Student: The site on this type II toxin-antitoxin PemK/MazF family toxin mixes greasy side chains with arginines, serines and exposed backbone. How can a 79-residue minibinder cover the nonpolar parts while satisfying the polar ones?

The target: MAFDAVTTGSVIGYPYLWRREALAGETAGRKERPVAVAVRLVRPAGDQLILLAITTRQPSGGAGVEIPWPEKQRAGLDVDKRLWIIVSECNFDVVGLSFHLSPSAPLGRFSGSYMKVLREALAQAGGLSLSVSRLE

The starting binder: SKEEKEFIEREWELITSILAILRKRRIASGGTFSVSREELRKIFEEFLKIFGMDDYTDEEVEDAFEQLWELYKIFIKNR

Here is the predicted structure of the unmutated complex.
């Protein structure tokens, strides 16, 4: 269907909106950054995406998971930089209703084993409950 | 449509509110707390009343519960 290449574990360019920015009243997309698709959930009204920011800034303990070298390579990320996935917050979006999804192909995709690590970290940090809706 | 987007966002708020409570209980239990599908259904129905979602169709209620159950399995029950 629409955006079929974007699956759970994909890394895509996306104008991620930080929760602190959303709380300050910002609604405009930022410049694109790499984000991880934590889950794509099939729904009648359009698939739901949970999106996690990838950053070069080391987060405080428990707020992020460092991306190991083999996973950076699979994901199409810069292997020469230390990178973290933020798990203390997320963006929520819906395929077909989003103004923010790009038609560009994903940068790459994390392995299933790393996605299990990421899912556990997201659950432990509670980032699913601190979501920013990108539906306007 | 605006109405469609508002419906999806309110549903998401309902689901994430329930998940937040279950996450807190699981952490407080040292990882042993869980609920069956039937128990989760009962919790979900109480939250529908709290959120004032009495006017949802049966199909909408079932779709929302399935979403809640899938997210619970992915993010709470299994780790």
């Amino acid at each position: 269907m629409a955006f079929d290449a974007v699956t759970t574990g994909s890394v895509i360019g996306y104008p991620y909106l930080w929760r602190r920015e959303a709380l300050a009243g910002e609604t405009a997309g930022r410049k694109e950054r790499p984000v991880a698709v934590a889950v794509r959930l099939v729904r009648p009204a359009g698939d739901q995406l949970i999106l996690l920011a990838i950053t070069t800034r080391q987060p405080s303990g428990g707020a992020g998971v460092e991306i190991p070298w083999p996973e950076k390579q699979r994901a199409g990320l810069d292997v020469d930089k230390r990178l973290w996935i933020i798990v203390s917050e997320c963006n929520f979006d819906v395929v077909g209703l989003s103004f923010h999804l790009s038609p560009s192909a994903p940068l790459g995709r994390f392995s299933g084993s790393y996605m299990k690590v990421l899912r556990e970290a997201l659950a432990q940090a509670g980032g699913l409950s601190l979501s920013v809706s990108r539906l306007e | 449509s605006k109405e469609e987007k508002e419906f999806i966002e309110r549903e998401w708020e309902l689901i994430t509110s329930i998940l937040a409570i279950l996450r807190k209980r699981r952490i407080a239990s040292g990882g042993t707390f869980s609920v069956s599908r039937e128990e989760l259904r009962k919790i979900f129905e109480e939250f529908l009343k709290i959120f004032g979602m009495d006017d949802y169709t049966d199909e909408e209620v079932e779709d929302a519960f399935e979403q809640l159950w899938e997210l619970y399995k992915i993010f709470i029950k299994n780790r």

Tutor: We can compare each candidate with the reference, the best design so far. Every structure and outcome here is a prediction model's reading of the interface, with no laboratory measurement behind it.

Student: The mutations I name are the binder's, and the partners they touch are the target's. Take E9K, W12F, Q67T and R79Q. E9 contacts S133 and L135, W12 covers I50, F92 and L128 and hydrogen-bonds to S131, Q67 meets R43 and Q48, and R79 grazes K116 and E120.

Tutor: The set is computed to be about neutral, so the reference stays. F12 keeps only F92, but K9 forms a salt bridge with E136, T67 bonds to R43 and touches L41, and Q79 rests on E120. Gains may offset losses.

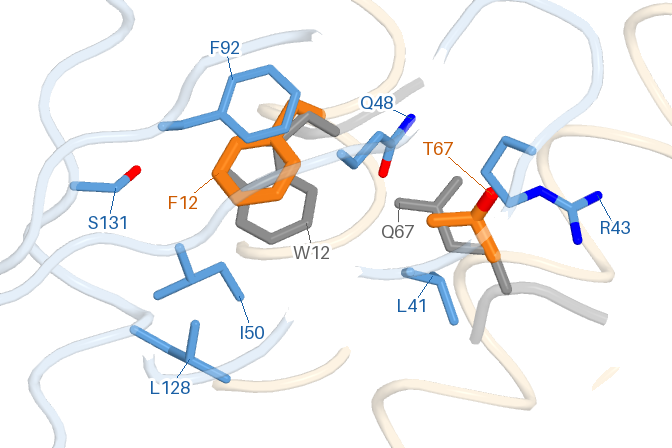
W12F and Q67T near the target's F92 and R43, with old side chains gray, new ones orange and target residues blue. The close-ups each come from a single predicted structure, whose polar contacts are dashed; the text counts only contacts that most of the models share.

Student: What about T16V, D63E, Q67T and I74M? T16 brushes L128 and S129, D63's backbone bonds to R43, Q67 meets R43 and Q48, and I74 hardly reaches V39 and R119.

Tutor: This candidate is computed to be favorable and becomes the reference. M74 settles against V39 and R119, E63 against P44, and T67 bonds to R43, while V16 stays peripheral. Methionine's longer reach may help, though no mutation is isolated.

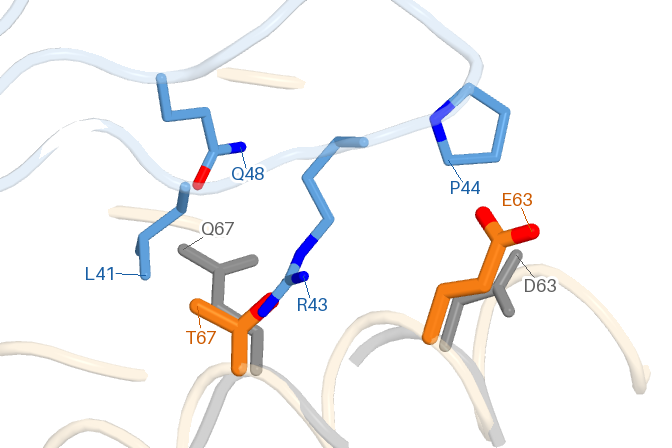
Q67T and D63E beside the target's R43, P44 and Q48.

Student: And A20L, T67Y and F75W? A20 skims S129, T67 bonds to R43, and F75 sits among V39, R119, L122 and L128.

Tutor: That is computed to be strongly unfavorable, with no reliable placement of the binder. All three side chains grow, so crowding is plausible.

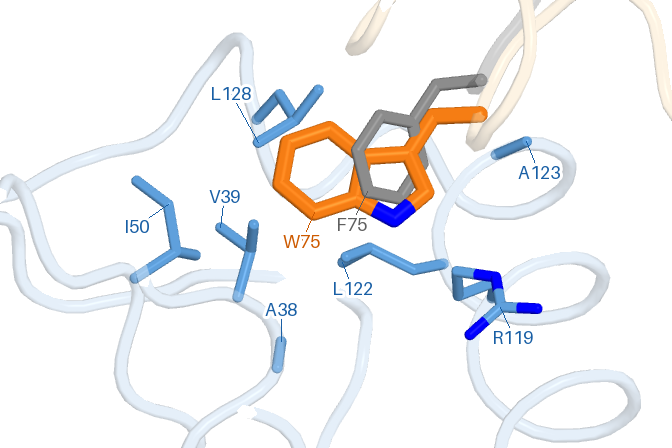
F75W among the target's V39, R119, L122 and L128.

Student: Suppose E63R, E70D, L71I and R79K. E63 touches P44, E70 pairs with R43, L71 lies on L41, and R79 now contacts A123 and Q124.

Tutor: Together they are computed to be unfavorable. D70 and I71 keep their partners, but R63 drifts from P44 and K79 has no steady contact. Lysine may be a poor substitute for arginine's broad guanidinium group here.

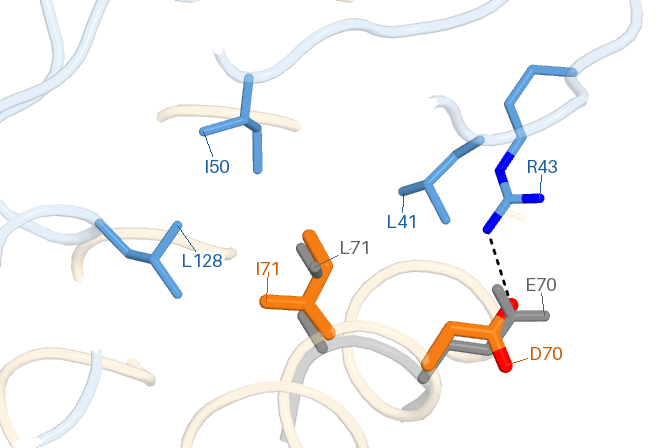
L71I and E70D beside the target's L41 and R43.

Student: How about W12E, V16Y, L19M and L71R? W12 spans I50, F92 and S131, V16 and L19 graze L128, and L71 covers L41.

Tutor: The change is computed to be highly unfavorable, and the binder's position becomes uncertain. Two charges replace groups that covered nonpolar surface, and burying them would probably be costly.

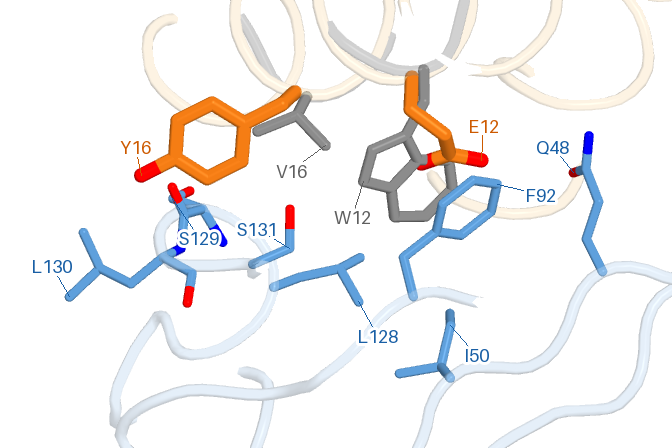
W12E and V16Y, laid onto the earlier design's pose, near the target's I50, F92 and L128.

Student: Consider R23K, E63P and F75L. R23 bonds to the backbone of A123 and Q124, E63 touches P44, and F75 covers V39, R119, L122 and L128.

Tutor: These are computed to be unfavorable. P63 keeps P44 and adds a backbone bond to R43, but K23 bonds only to A123, and L75 touches just A123 and L128. Leucine seems to cover less of the patch than the ring does.

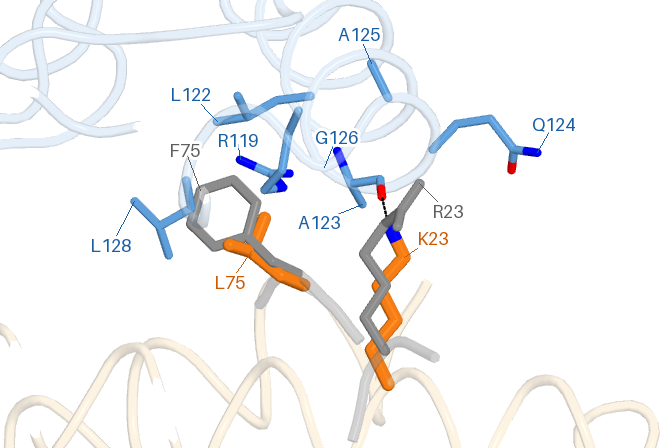
F75L and R23K near the target's L122, A123, Q124 and L128.

Student: What of L19Y, R23L, L71N and F75M? L19 brushes L128, R23 bonds to the target backbone, L71 covers L41, and F75 occupies the L122 patch.

Tutor: Computed to be very unfavorable, this candidate lacks a dependable binding pose. Losing arginine's bonds, the ring and the nonpolar cover on L41 could each contribute.

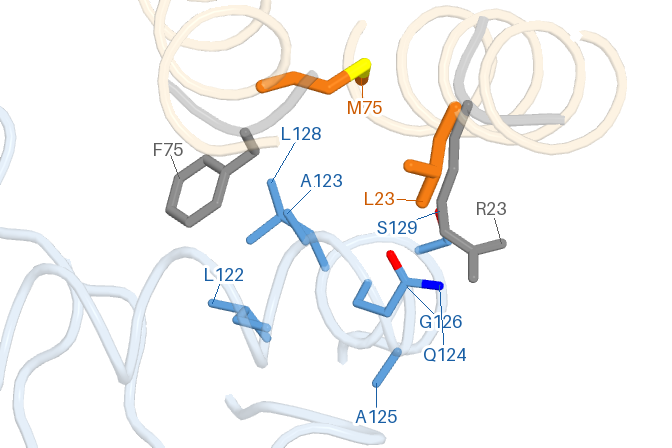
R23L and F75M, laid onto the earlier design's pose, near the target's L122, A123 and Q124.

Student: Then E63D, T67Y, E70M and F75Q? E63 rests on P44, T67 and E70 engage R43, and F75 lies against V39 and L122.

Tutor: The combination is computed to be sharply unfavorable, with no trustworthy arrangement. It likely leaves R43 short of partners while putting a polar amide on greasy surface.

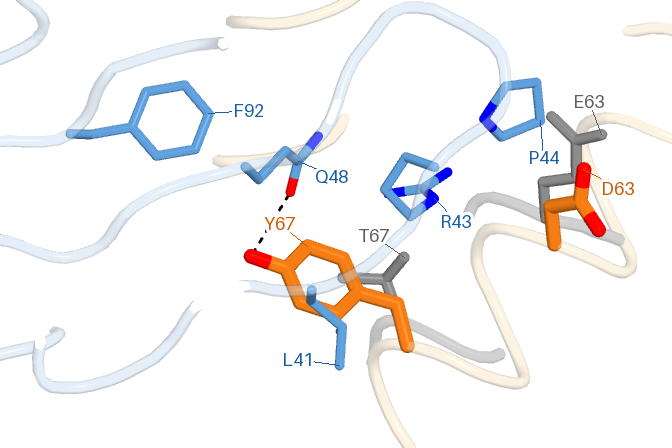
T67Y and E63D beside the target's R43 and P44.

Student: Take K5M, E11R, A20S and L71A. K5 lies on L135, E11 grazes Q48, A20 grazes S129, and L71 covers L41.

Tutor: They are computed to be strongly unfavorable, and the model cannot place the binder confidently. Alanine might leave a gap over L41, but there are no dependable contacts to check.

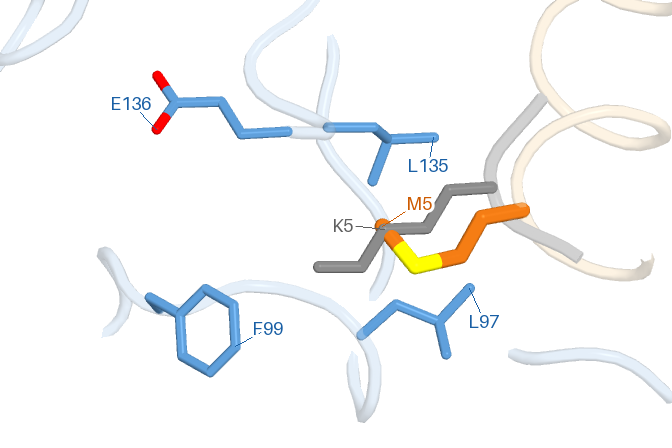
K5M near the target's L97, F99 and L135.

Student: And K5F, R23F, E66L and E70A? K5 touches L135, R23 bonds to A123 and Q124, E66 skims R43, and E70 forms a salt bridge with it.

Tutor: The result is computed to be essentially unchanged, so nothing carries forward. F5 spreads over L97, L135 and E136, F23 rests on A123 and Q124, and L66 and A70 make no steady contact. Added packing may compensate for lost polar bonds.

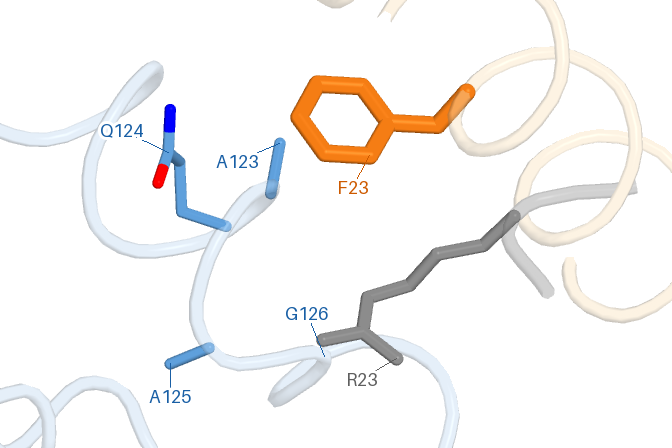
R23F beside the target's A123, Q124 and G126.

Student: What about E4D, E63D, T67S and E70P? E4 touches L97, E63 touches P44, and T67 and E70 engage R43.

Tutor: This group is computed to be unfavorable. S67 bonds to R43 and Q48, and D63's backbone to R43, but D4 loses L97 and P70 trades the salt bridge for contact with L41. Proline may also strain the binder's third helix.

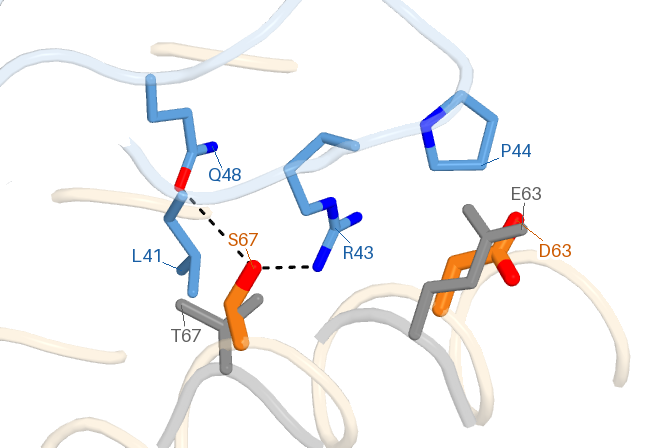
T67S and E63D near the target's R43, P44 and Q48.

Student: Suppose T67I, E70K and F75L. T67 and E70 both hold R43, and F75 covers the patch around L122.

Tutor: That is computed to be heavily unfavorable, leaving the pose unresolved. Isoleucine cannot replace threonine's hydroxyl bond, and lysine probably repels R43, adding to the loss of the ring.

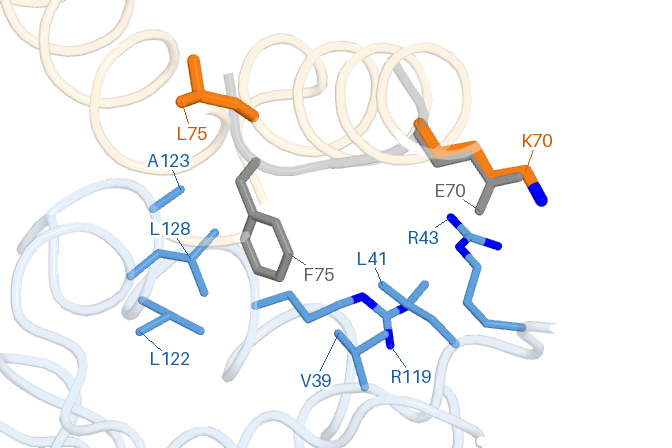
F75L and E70K, laid onto the earlier design's pose, near the target's R43, L122 and L128.

Student: How do E4F and I8E fare? E4 rests on L97, and I8 on F92 and L135.

Tutor: The pair is computed to be very unfavorable, with no convincing docked position. I suspect the carboxylate facing two hydrophobic residues, though F4 could share the blame.

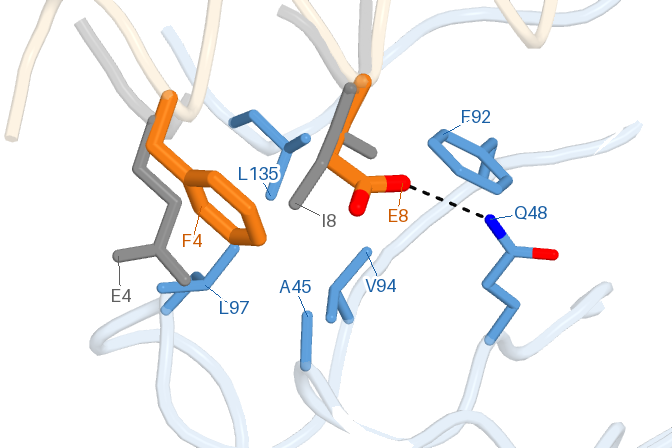
I8E and E4F near the target's F92, L97 and L135.

Student: And E4K with E9K? E4 touches L97, while E9 bonds to S133 and lies on L135.

Tutor: These are computed to be favorable, and both enter the reference. K4 keeps L97 and bonds to A45's backbone, while K9 lies along L135 and E136. Removing negative charge near the target's acidic end may help, although E9K also appeared in a neutral candidate.

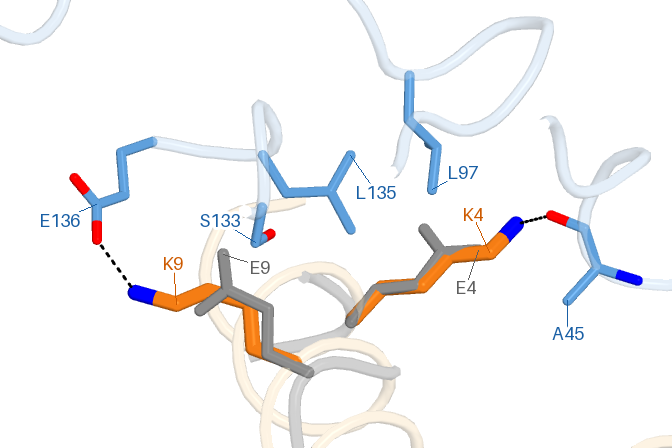
E9K and E4K near the target's A45, L97, S133 and E136.

Student: What about K9T, F47G and D58P? K9 touches L135 and E136, and the other two have no steady target contact.

Tutor: The trio is computed to be favorable and makes the new reference. T9 restores a hydrogen bond to S133, although the binder's K4 loses its packing on A45 and L97. A short hydroxyl side chain may suit that serine. G47 and P58 remain off the interface, so contacts cannot explain any part they play.

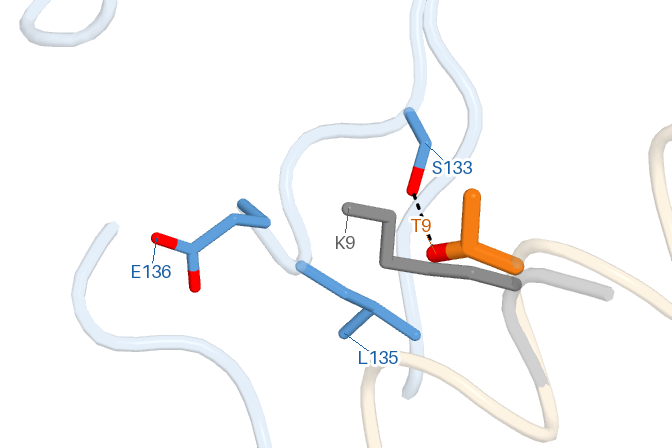
K9T beside the target's S133, L135 and E136.

Student: Consider K5H, E63T, E66L and F75V. K5 now bonds to L97's backbone and touches L135, E63 touches P44, E66 skims R43, and F75 contacts V39, R119, L122, A123 and L128.

Tutor: This one is computed to be strongly unfavorable. H5 adds F99, and T63 and L66 change little, but V75 loses V39 and R119, and the binder's R79 lets go of E120 and A123. Valine's small size may loosen that whole end.

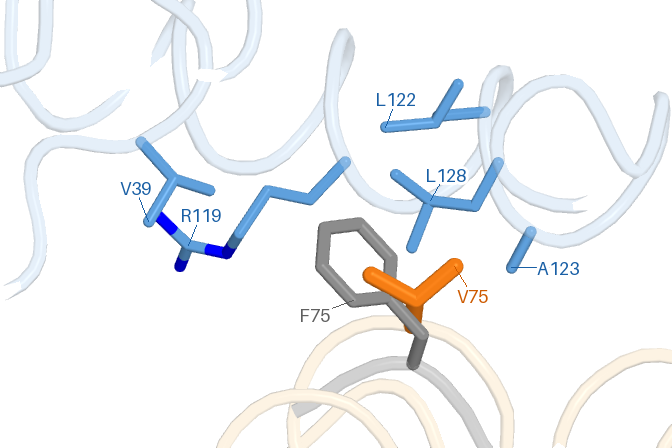
F75V among the target's V39, R119, L122 and L128.

Student: Then K4L, W12F, T32K and M74I? K4 and T32 lack steady contacts, W12 covers I50, F92 and L128 and bonds to S131, and M74 lies on V39 and R119.

Tutor: They are computed to be markedly unfavorable, by a large margin. L4 and K32 gain nothing, F12 loses L128 and S131, and I74 only grazes its neighbors. W12F was tolerated in a neutral candidate, so the combined losses may be what matters.

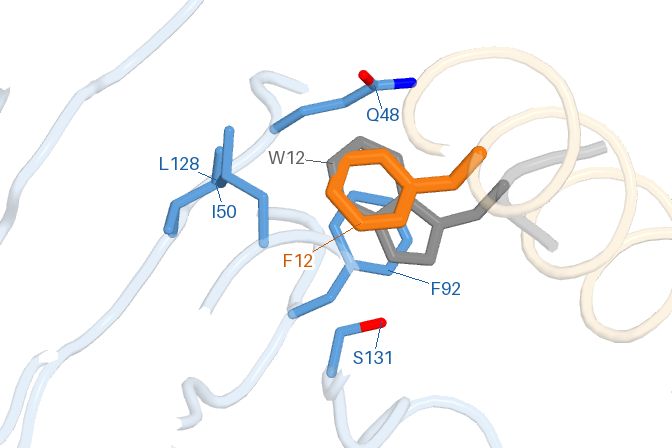
W12F near the target's I50, F92, L128 and S131.

Student: What of K5Y and R23Y? K5 bonds to the backbone of L97, and R23 to that of A123 and Q124.

Tutor: The two are computed to be unfavorable. Both rings pack against those residues without the hydrogen bonds, and the binder's W12 loses packing on L128 and S131. Phenylalanines here belonged to a neutral candidate, so lost bonds alone may not explain it.

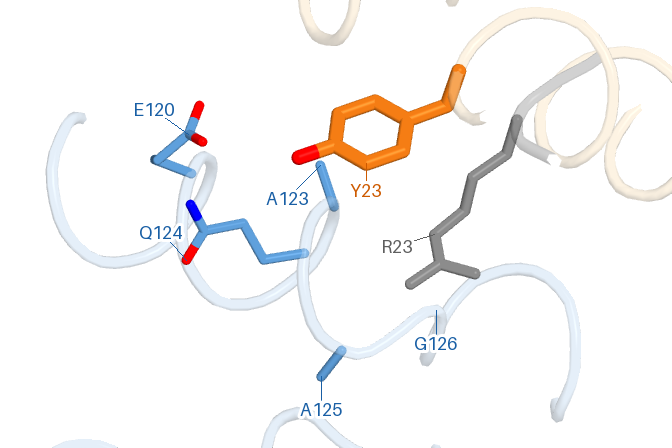
R23Y beside the target's A123, Q124 and G126.

Student: And E63W, T67M, E70W and M74D? E63 touches P44, T67 bonds to R43, E70 now only grazes L41 and R43, and M74 covers V39 and R119.

Tutor: This candidate is computed to be unfavorable. W63 bonds to V42's backbone, M67 reaches L41, and W70 covers V39 and L41. However, the bond from 67 to R43 disappears, D74 scarcely meets R119, and the binder's F75 loses V39. The added bulk apparently fails to repay those losses.

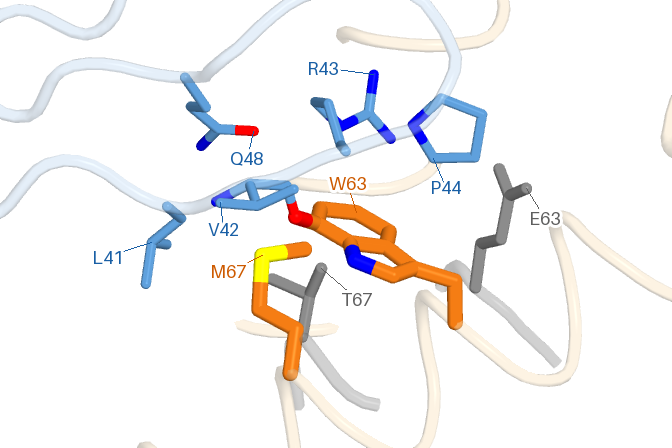
E63W and T67M near the target's L41, V42, R43 and P44.

Student: Which design comes out best overall?

Tutor: The reference carrying E4K, E9T, T16V, F47G, D58P, D63E, Q67T and I74M. It is computed to be far more favorable than the start, with a confidently predicted interface.

Its sequence: SKEKKEFITREWELIVSILAILRKRRIASGGTFSVSREELRKIFEEGLKIFGMDDYTPEEVEEAFETLWELYKMFIKNR

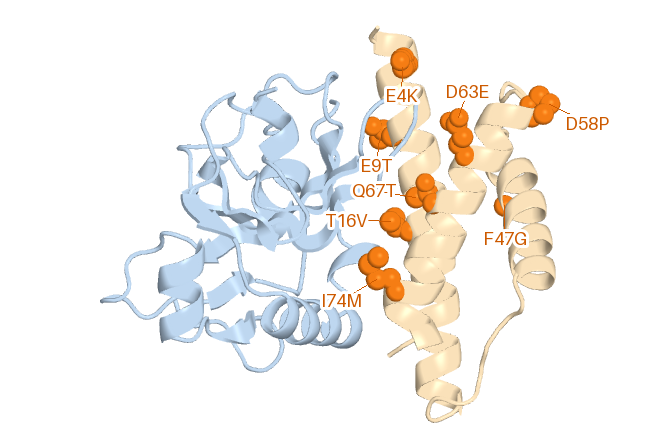
The final complex, with the target pale blue, the binder pale orange and side chains that differ from the start as orange spheres.

Student: So what does this target want from a binder?

Tutor: The predictions favor two nonpolar clusters. In the binder's first helix, I8 and W12 cover the target's F92 and its neighbors, with the indole bonding to S131. In the third, L71, a flexible M74 and an aromatic F75 cover L41, V39, R119, L122 and L128.

Around these, they favor small hydroxyl side chains at binder positions 9 and 67, facing S133 and R43, and E63 against P44. Long basic side chains serve the edges: K5 and R23 bond to target backbone, and R79 pairs with E120.

They disfavor charges in the nonpolar clusters, bulky residues at 67, and every tried replacement of L71 or F75. Since the mutations always come in groups, each preference remains an inference.